# Editing a minibinder against a Stenotrophomonas response regulator

The target is a response regulator from *Stenotrophomonas*, possibly a single domain of it.

Target sequence: MHSTTAFSPEARSSETDFQRGGDDQIFLPETIVIADANPWVRCELNNHLHPHFGADAIAEARSPSEVMLQIADPRCRVLVIDPCMPTIGQTDGIPLLRRICCLRRDLQILVLARQPQQLLRDKAFPRQIGHVYGKNISATWLCRFVDRALAEAEAA

The binder has 89 residues and starts as: SSRRRRRQLDDLANRFWDLMQVLMRSLPEEFDEVLEELDDAGQAVFGSGTGSEEDFEAVERLLEVLEGIEEHFPEEAREMLRELKRRAR

This is the structural model for those sequences.
């Protein structure tokens, strides 16, 4: 108890105050939501993000309803989303993105799309969203972009 | 073979992706094919690159493609390409 080794690691790492493990309030559960209708994509995203951020930091959403539920929690600071979640009559996902932006203006949103140019060119695409990447993005770069988004969220 | 070369490659990757975001937003549909090729090549170089001479040769090829369409860039993208080229030296 005296040595509260909660230290040896946390103070020096890049996640200095993000250490979970009951030392203080640096534990950041469910700060990152990954949203995709395809369970294999969600599994792949978890495999990419889990080693860097830890399982407790990541929550999943498989439908627009689950996205809205998850982002209602103000602890969610970063949303990684494929907005094209098939439901009857919905095809491009932009209405969902607009609804998200209306509800959470402080949320950092990273869109993963098959054709980023198509989304960005659409005049209805929310201007708040400045991060649109291809679904072929590597684990290394996905983690890098999520780190940047978390840093931007803290600066706000 | 140094940490410096790897950090240089990482810096180039970040700048390249920032430039790609501007281009995808600003260039008309006729550039979609070249932008897809740039994205694919960038993923290959920056996703697996270690800072080798081959990696920087691949970066030079990316820069050549970007230069080939530079006349269509908005001013912001031209400035970003200039900085990307400077950092690649």
């Amino acid at each position: 108890m005296h040595s509260t080794t909660a230290f040896s690691p946390e103070a020096r790492s890049s996640e200095t105050d993000f250490q979970r493990g009951g030392d203080d309030q640096i534990f950041l559960p469910e700060t990152i939501v990954i949203a995709d209708a395809n369970p294999w994509v969600r599994c792949e995203l978890n495999n990419h993000l889990h080693p860097h951020f830890g399982a407790d930091a990541i929550a999943e959403a498989r439908s627009p309803s689950e996205v809205m539920l998850q982002i209602a929690d103000p602890r969610c600071r970063v949303l990684v989303i494929d907005p094209c979640m098939p439901t009857i009559g919905q095809t491009d996902g932009i209405p969902l993105l607009r609804r998200i932006c209306c509800l959470r203006r402080d949320l950092q949103i990273l869109v993963l799309a098959r054709q980023p140019q198509q989304l960005l060119r659409d005049k209805a695409f929310p201007r708040q969203i400045g991060h649109v990447y291809g679904k072929n993005i590597s684990a290394t770069w996905l983690c890098r972009f999520v780190d940047r988004a978390l840093a931007e969220a803290e600066a706000a | 073979s140094s940490r410096r070369r790897r950090r240089q490659l990482d810096d180039l990757a970040n700048r390249f992706w920032d430039l790609m975001q501007v281009l995808m937003r600003s260039l008309p549909e006729e550039f979609d094919e070249v932008l897809e090729e740039l994205d694919d090549a960038g993923q290959a170089v920056f996703g697996s690159g270690t800072g080798s001479e081959e990696d920087f040769e691949a970066v030079e090829r990316l820069l050549e493609v970007l230069e080939g369409i530079e006349e269509h860039f908005p001013e912001e993208a031209r400035e970003m390409l200039r900085e990307l080229k400077r950092r690649a030296r």

The site runs from a helix bearing Gln117, Leu120 and Arg121, through a loop and a strand with Val132 and Tyr133, to a helix displaying Trp141, Arg144, Phe145 and Arg148. All edits are in the binder, and residues numbered above 100 are the target's. Structures and binding effects alike are computed estimates that await experimental confirmation.

## Trial 1

If the binder undergoes Asp18 to Tyr and Asp39 to Glu, its complex is predicted to form less readily. No reliable binding arrangement emerges. Asp39 only grazes Asn136, so the likelier cost is Asp18's salt bridge to Arg148, which neutral tyrosine cannot make.

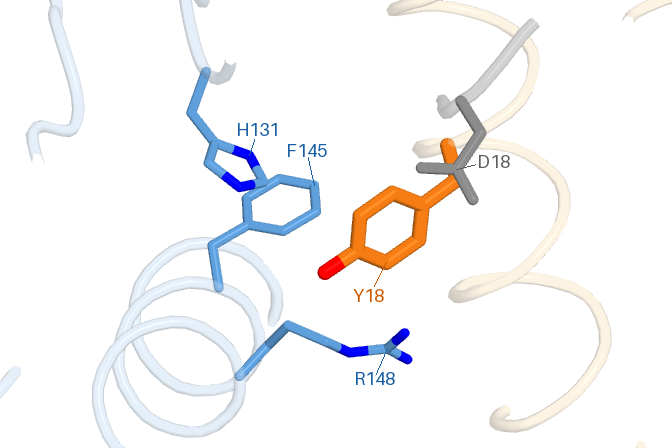
Asp18 to Tyr near His131, Phe145 and Arg148, with the old side chain gray, the new orange and target residues blue. Dashes in these pictures mark polar contacts in a single prediction; the text counts only contacts that most of the models share.

## Trial 2

The interaction with the Arg25 to Pro, Leu27 to Asp variant is expected to suffer. Its placement is uncertain. Arg25 normally rests against Leu120; proline removes that long side chain and may distort the first helix just before the loop holding Leu27.

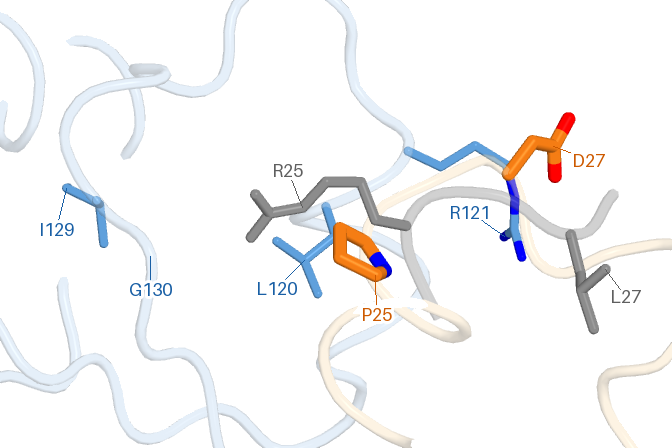
Arg25 to Pro and Leu27 to Asp, laid onto the earlier pose, near Leu120, Arg121, Ile129 and Gly130.

## Trial 3

With Asp18 to Pro and Met24 to Lys, predicted binding comes out weaker. No dependable complex appears. Proline sacrifices the Arg148 salt bridge and can kink a helix, while lysine brings charge where methionine nestles against Pro116, Gln117 and Leu120. Either could be responsible.

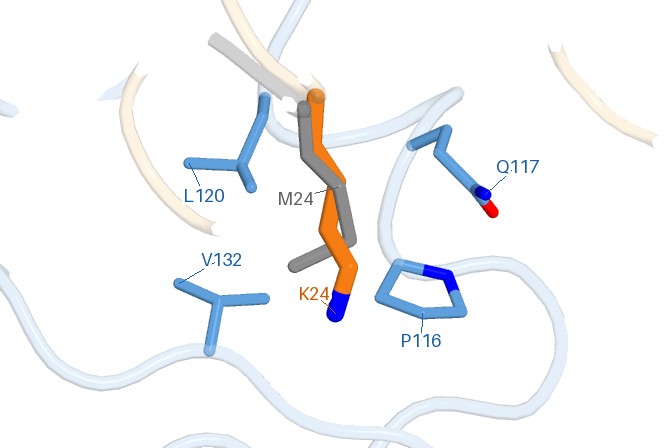
Met24 to Lys near Pro116, Gln117, Leu120 and Val132.

## Trial 4

All told, the Asn14 to Leu, Asp39 to Gln variant is predicted to bind more strongly. Asn14 only skims the target, whereas leucine settles against Trp141 and Phe145, plausibly because a nonpolar side chain suits these rings. Gln39 remains peripheral. Both edits are carried forward.

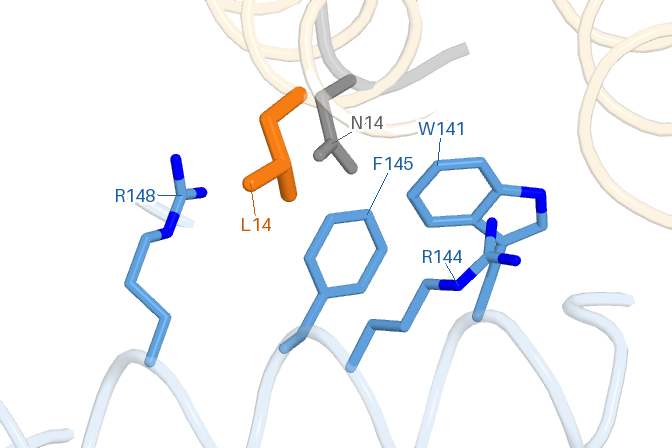
Asn14 to Leu near Trp141, Arg144, Phe145 and Arg148.

## Trial 5

With Arg6 to Lys and Arg25 to Leu, predicted binding goes down sharply. The variant cannot be placed reliably. Arg6 has no lasting target contact, but Arg25 touches Leu120 and hydrogen-bonds to the Ile129 backbone, a bond leucine's side chain cannot supply.

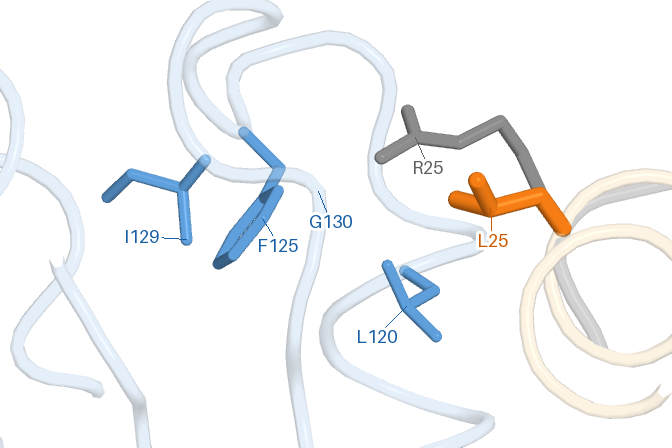
Arg25 to Leu, laid onto the earlier pose, near Leu120, Phe125, Ile129 and Gly130.

## Trial 6

If the binder undergoes Arg6 to Lys and Leu14 to Glu, its complex should form about as readily, by prediction. Glu14 keeps touching Trp141 and trades Phe145 for a salt bridge with Arg148, perhaps an even exchange. Lys6 lies near the like-charged Arg144. Neither edit is kept.

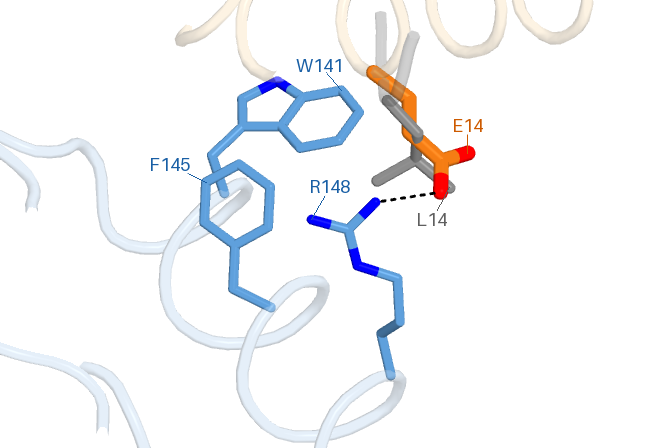
Leu14 to Glu near Trp141, Phe145 and Arg148.

## Trial 7

The modelled interaction with the Leu14 to Lys, Gln21 to Val, Glu29 to Asp variant suffers greatly. No credible arrangement emerges. Lysine brings positive charge toward an arginine-rich helix, and valine cannot reproduce Gln21's hydrogen bond to the Val132 backbone. Glu29, only brushing Arg121, seems less important.

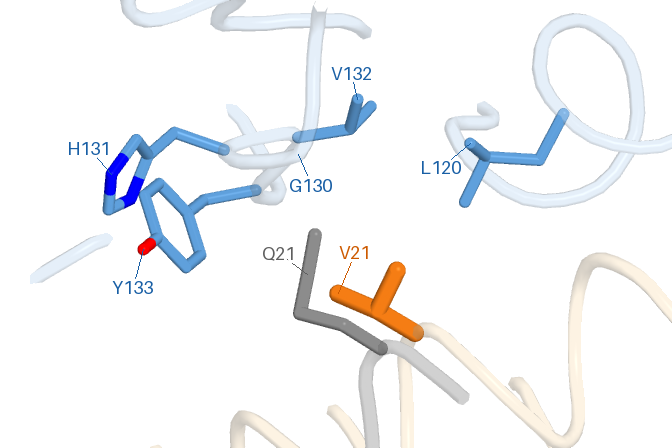
Gln21 to Val near Leu120, Gly130, His131, Val132 and Tyr133.

## Trial 8

With Trp17 to Met, Val34 to Glu and Phe46 to Leu, computed binding comes out stronger. Met17 retains Tyr133 and Phe145 and exchanges Ile137 for Trp141. Leu46 still lies against Trp141 and adds a backbone hydrogen bond to Arg144; position 34 stays off the interface. Smaller nonpolar side chains may fit the target's rings better, though no edit is tested alone. All three are kept.

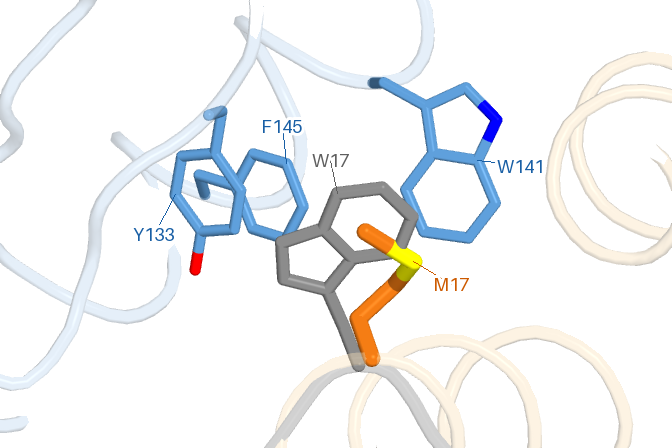
Trp17 to Met, with the old binder laid onto the new pose, near Tyr133, Trp141 and Phe145.

## Trial 9

All told, the Gln21 to Ile, Arg25 to Tyr, Leu27 to Phe variant is expected to bind far more weakly. Its position is unresolved. The edits remove the side chains that hydrogen-bond to the Val132 and Ile129 backbone, which probably matters more than enlarging Leu27, whose bond to Arg121 uses its own backbone.

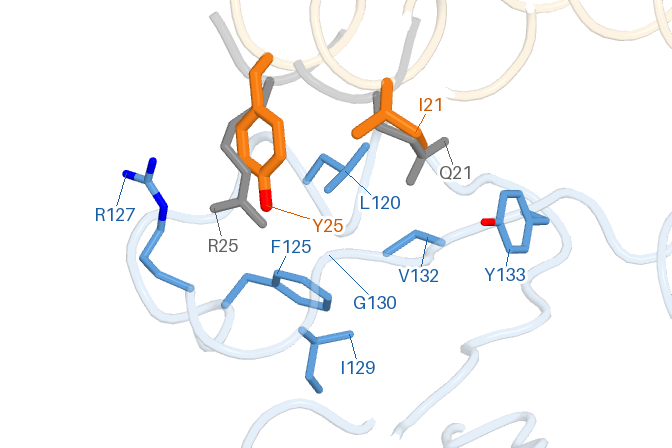
Arg25 to Tyr and Gln21 to Ile near Leu120, Phe125, Arg127, Ile129, Gly130, Val132 and Tyr133.

## Trial 10

With Asp18 to Trp, Asp32 to Gln and Leu46 to Met, predicted binding drops steeply. No trustworthy complex appears. Neutralizing both aspartates forfeits salt bridges to Arg148 and Arg121, a plausible cause, although methionine may also fit Trp141 less well than leucine.

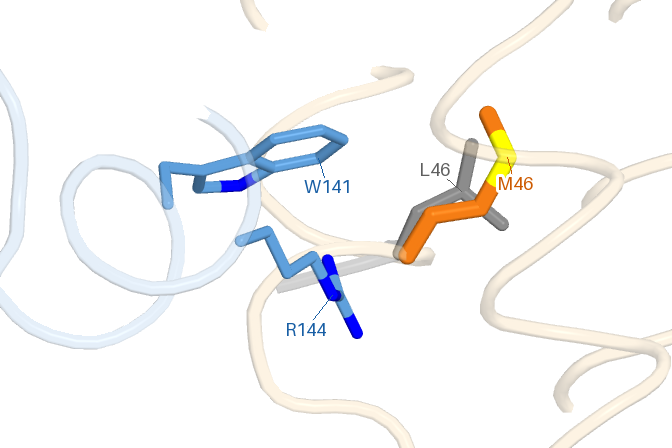
Leu46 to Met, laid onto the earlier pose, near Trp141 and Arg144.

## Trial 11

If the binder undergoes Arg6 to Lys and Glu36 to Gln, its complex is predicted to form more readily. The contacts hardly explain this: Lys6 approaches the like-charged Arg144, and position 36 still just grazes Gln117. The binder's Asp10 does gain close contact with Arg144. Both edits are retained.

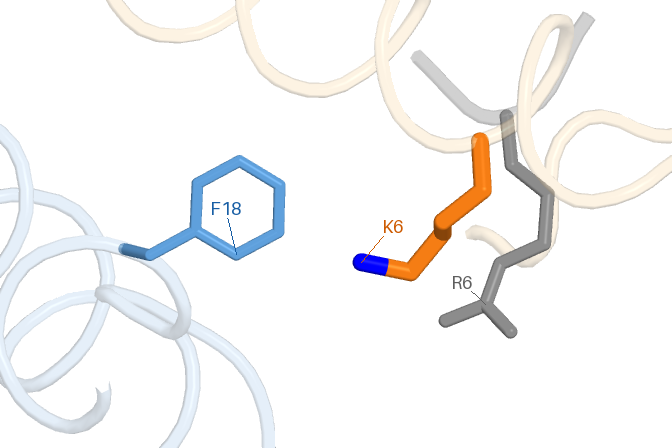
Arg6 to Lys near the target's Phe18.

## Trial 12

The interaction with the Leu14 to Asp, Gln21 to Tyr variant is predicted to suffer badly. Asp14 forms a salt bridge with Arg144 but leaves Phe145. Tyr21 abandons Val132 and Tyr133 to bond with the Ile129 backbone, which Arg25 releases. The new polar contacts apparently cannot replace the old arrangement.

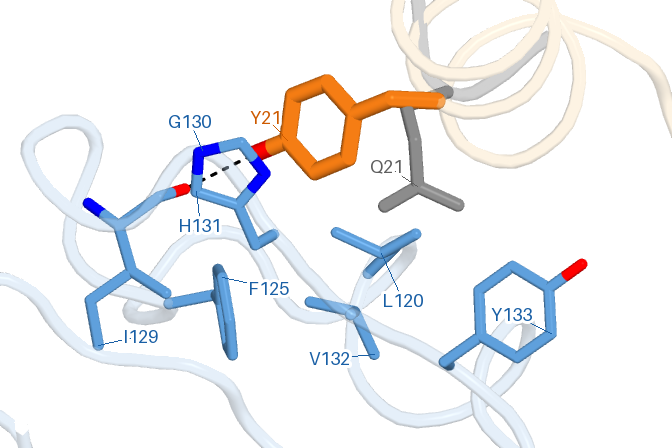
Gln21 to Tyr near Leu120, Phe125 and the stretch from Ile129 to Tyr133.

## Trial 13

With Ala13 to Phe, Asp32 to Gln and Gln36 to Ser, modelled binding comes out much weaker. Phe13 reaches Phe145 as well as Trp141, but Met17 loses Trp141, suggesting crowding. Gln32 touches Arg121 without a salt bridge, and a new one from Glu29 seemingly fails to compensate. Ser36 stays marginal.

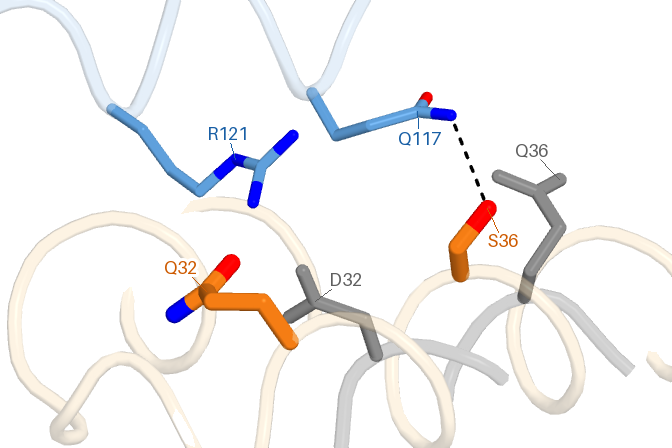
Asp32 to Gln and Gln36 to Ser near Gln117 and Arg121.

## Trial 14

All told, the Gln21 to His, Leu46 to Met, Gly47 to Ile variant binds far more weakly in the prediction. It finds no convincing placement. Histidine may miss Gln21's bond to Val132, methionine alters the Trp141 contact, and isoleucine adds bulk where glycine's backbone bonds to Thr140.

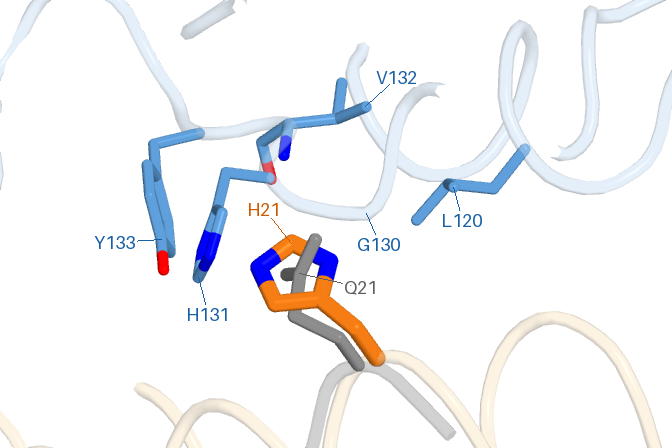
Gln21 to His near Leu120, Gly130, His131, Val132 and Tyr133.

## Trial 15

With Leu9 to Tyr and Leu14 to Ala, expected binding falls markedly. Alanine keeps Arg148 but loses Arg144 and Phe145, probably being too short to span them. Tyr9 gives up leucine's faint touch on Arg144, and Asp10 also loosens from that arginine.

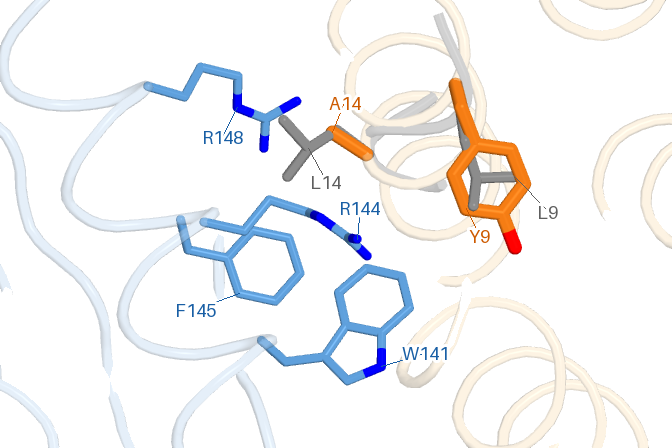
Leu14 to Ala and Leu9 to Tyr near Trp141, Arg144, Phe145 and Arg148.

## Trial 16

If the binder undergoes Ala41 to Glu and Gly68 to Glu, its complex is expected to form more readily. Neither position has a lasting target contact before or after, so the interface offers no explanation. Replacing glycine may steady the third helix, and negative charge may complement the site's arginines from afar. Both edits are adopted.

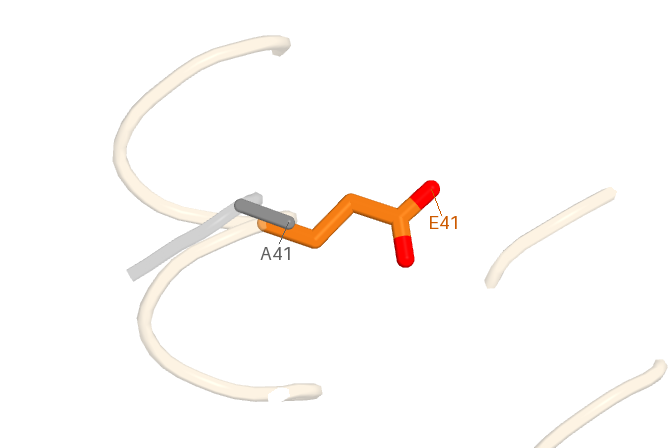
Ala41 to Glu, with no target residue close enough to draw.

## Trial 17

The computed interaction with the Leu14 to Ile, Leu46 to Lys variant suffers severely. Isoleucine holds Phe145 but loses Arg144 and Arg148, suggesting that shape matters as well as greasiness. Lys46 leaves both Trp141 and Arg144, perhaps repelled by the arginine.

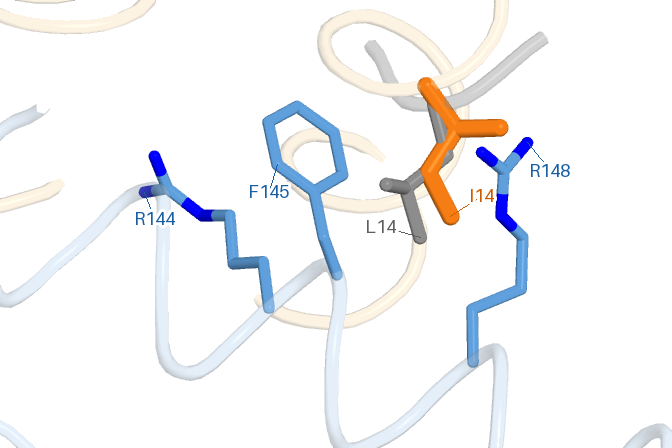
Leu14 to Ile near Arg144, Phe145 and Arg148.

## Trial 18

With Met24 to Trp and Leu46 to Ile, predicted binding comes out far weaker than for the best design so far. Trp24 preserves methionine's contacts, but Asp32 loses Gln117, possibly through crowding. Ile46 disengages from Trp141 and Arg144; branching near the backbone may suit this spot poorly.

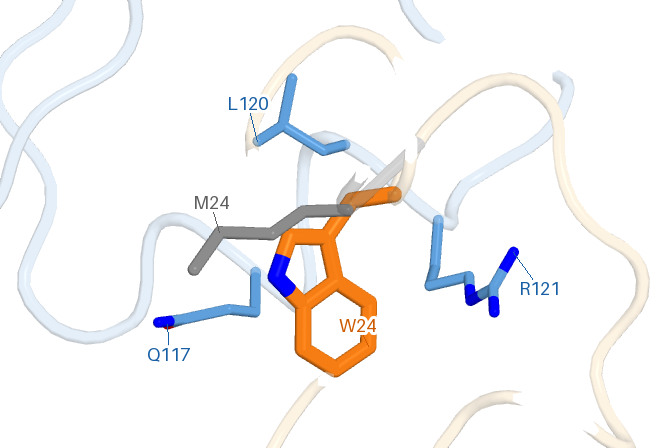
Met24 to Trp near Gln117, Leu120 and Arg121.

## What the target wants

The best design overall comes from trial 16 and is predicted to bind far better than the start, with a confidently modelled interface. It carries Lys6, Leu14, Met17, Glu34, Gln36, Gln39, Glu41, Leu46 and Glu68.

Final sequence: SSRRRKRQLDDLALRFMDLMQVLMRSLPEEFDEELQELQDEGQAVLGSGTGSEEDFEAVERLLEVLEEIEEHFPEEAREMLRELKRRAR

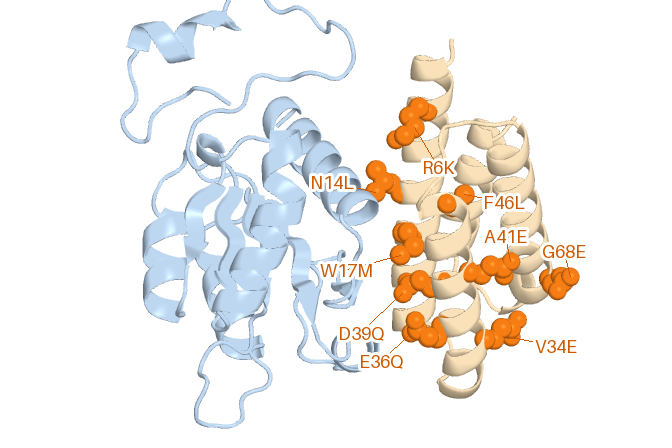
The final complex, target pale blue and binder pale orange, with side chains that differ from the start as orange spheres.

Because edits always come in groups, individual preferences are inferences. The predictions favor modest nonpolar side chains around the target's Tyr133, Trp141 and Phe145: Ala13, Leu14, Met17 and Leu46, with Met24 against Leu120. Glutamate also appears tolerated at position 14, where it reaches Arg148.

They favor acids facing the arginines, with Asp10 at Arg144, Asp18 at Arg148 and Asp32 at Arg121. Gln21 and Arg25 supply hydrogen bonds to the backbone of Val132 and Ile129, and every variant replacing either fares worse.

The predictions argue against prolines in the first helix, neutralizing Asp18 or Asp32, lysine at positions 14, 24 or 46, and large rings at 13 or 24. Even similar side chains call for caution: variants with isoleucine at 14, or isoleucine or methionine at 46, all fall well behind.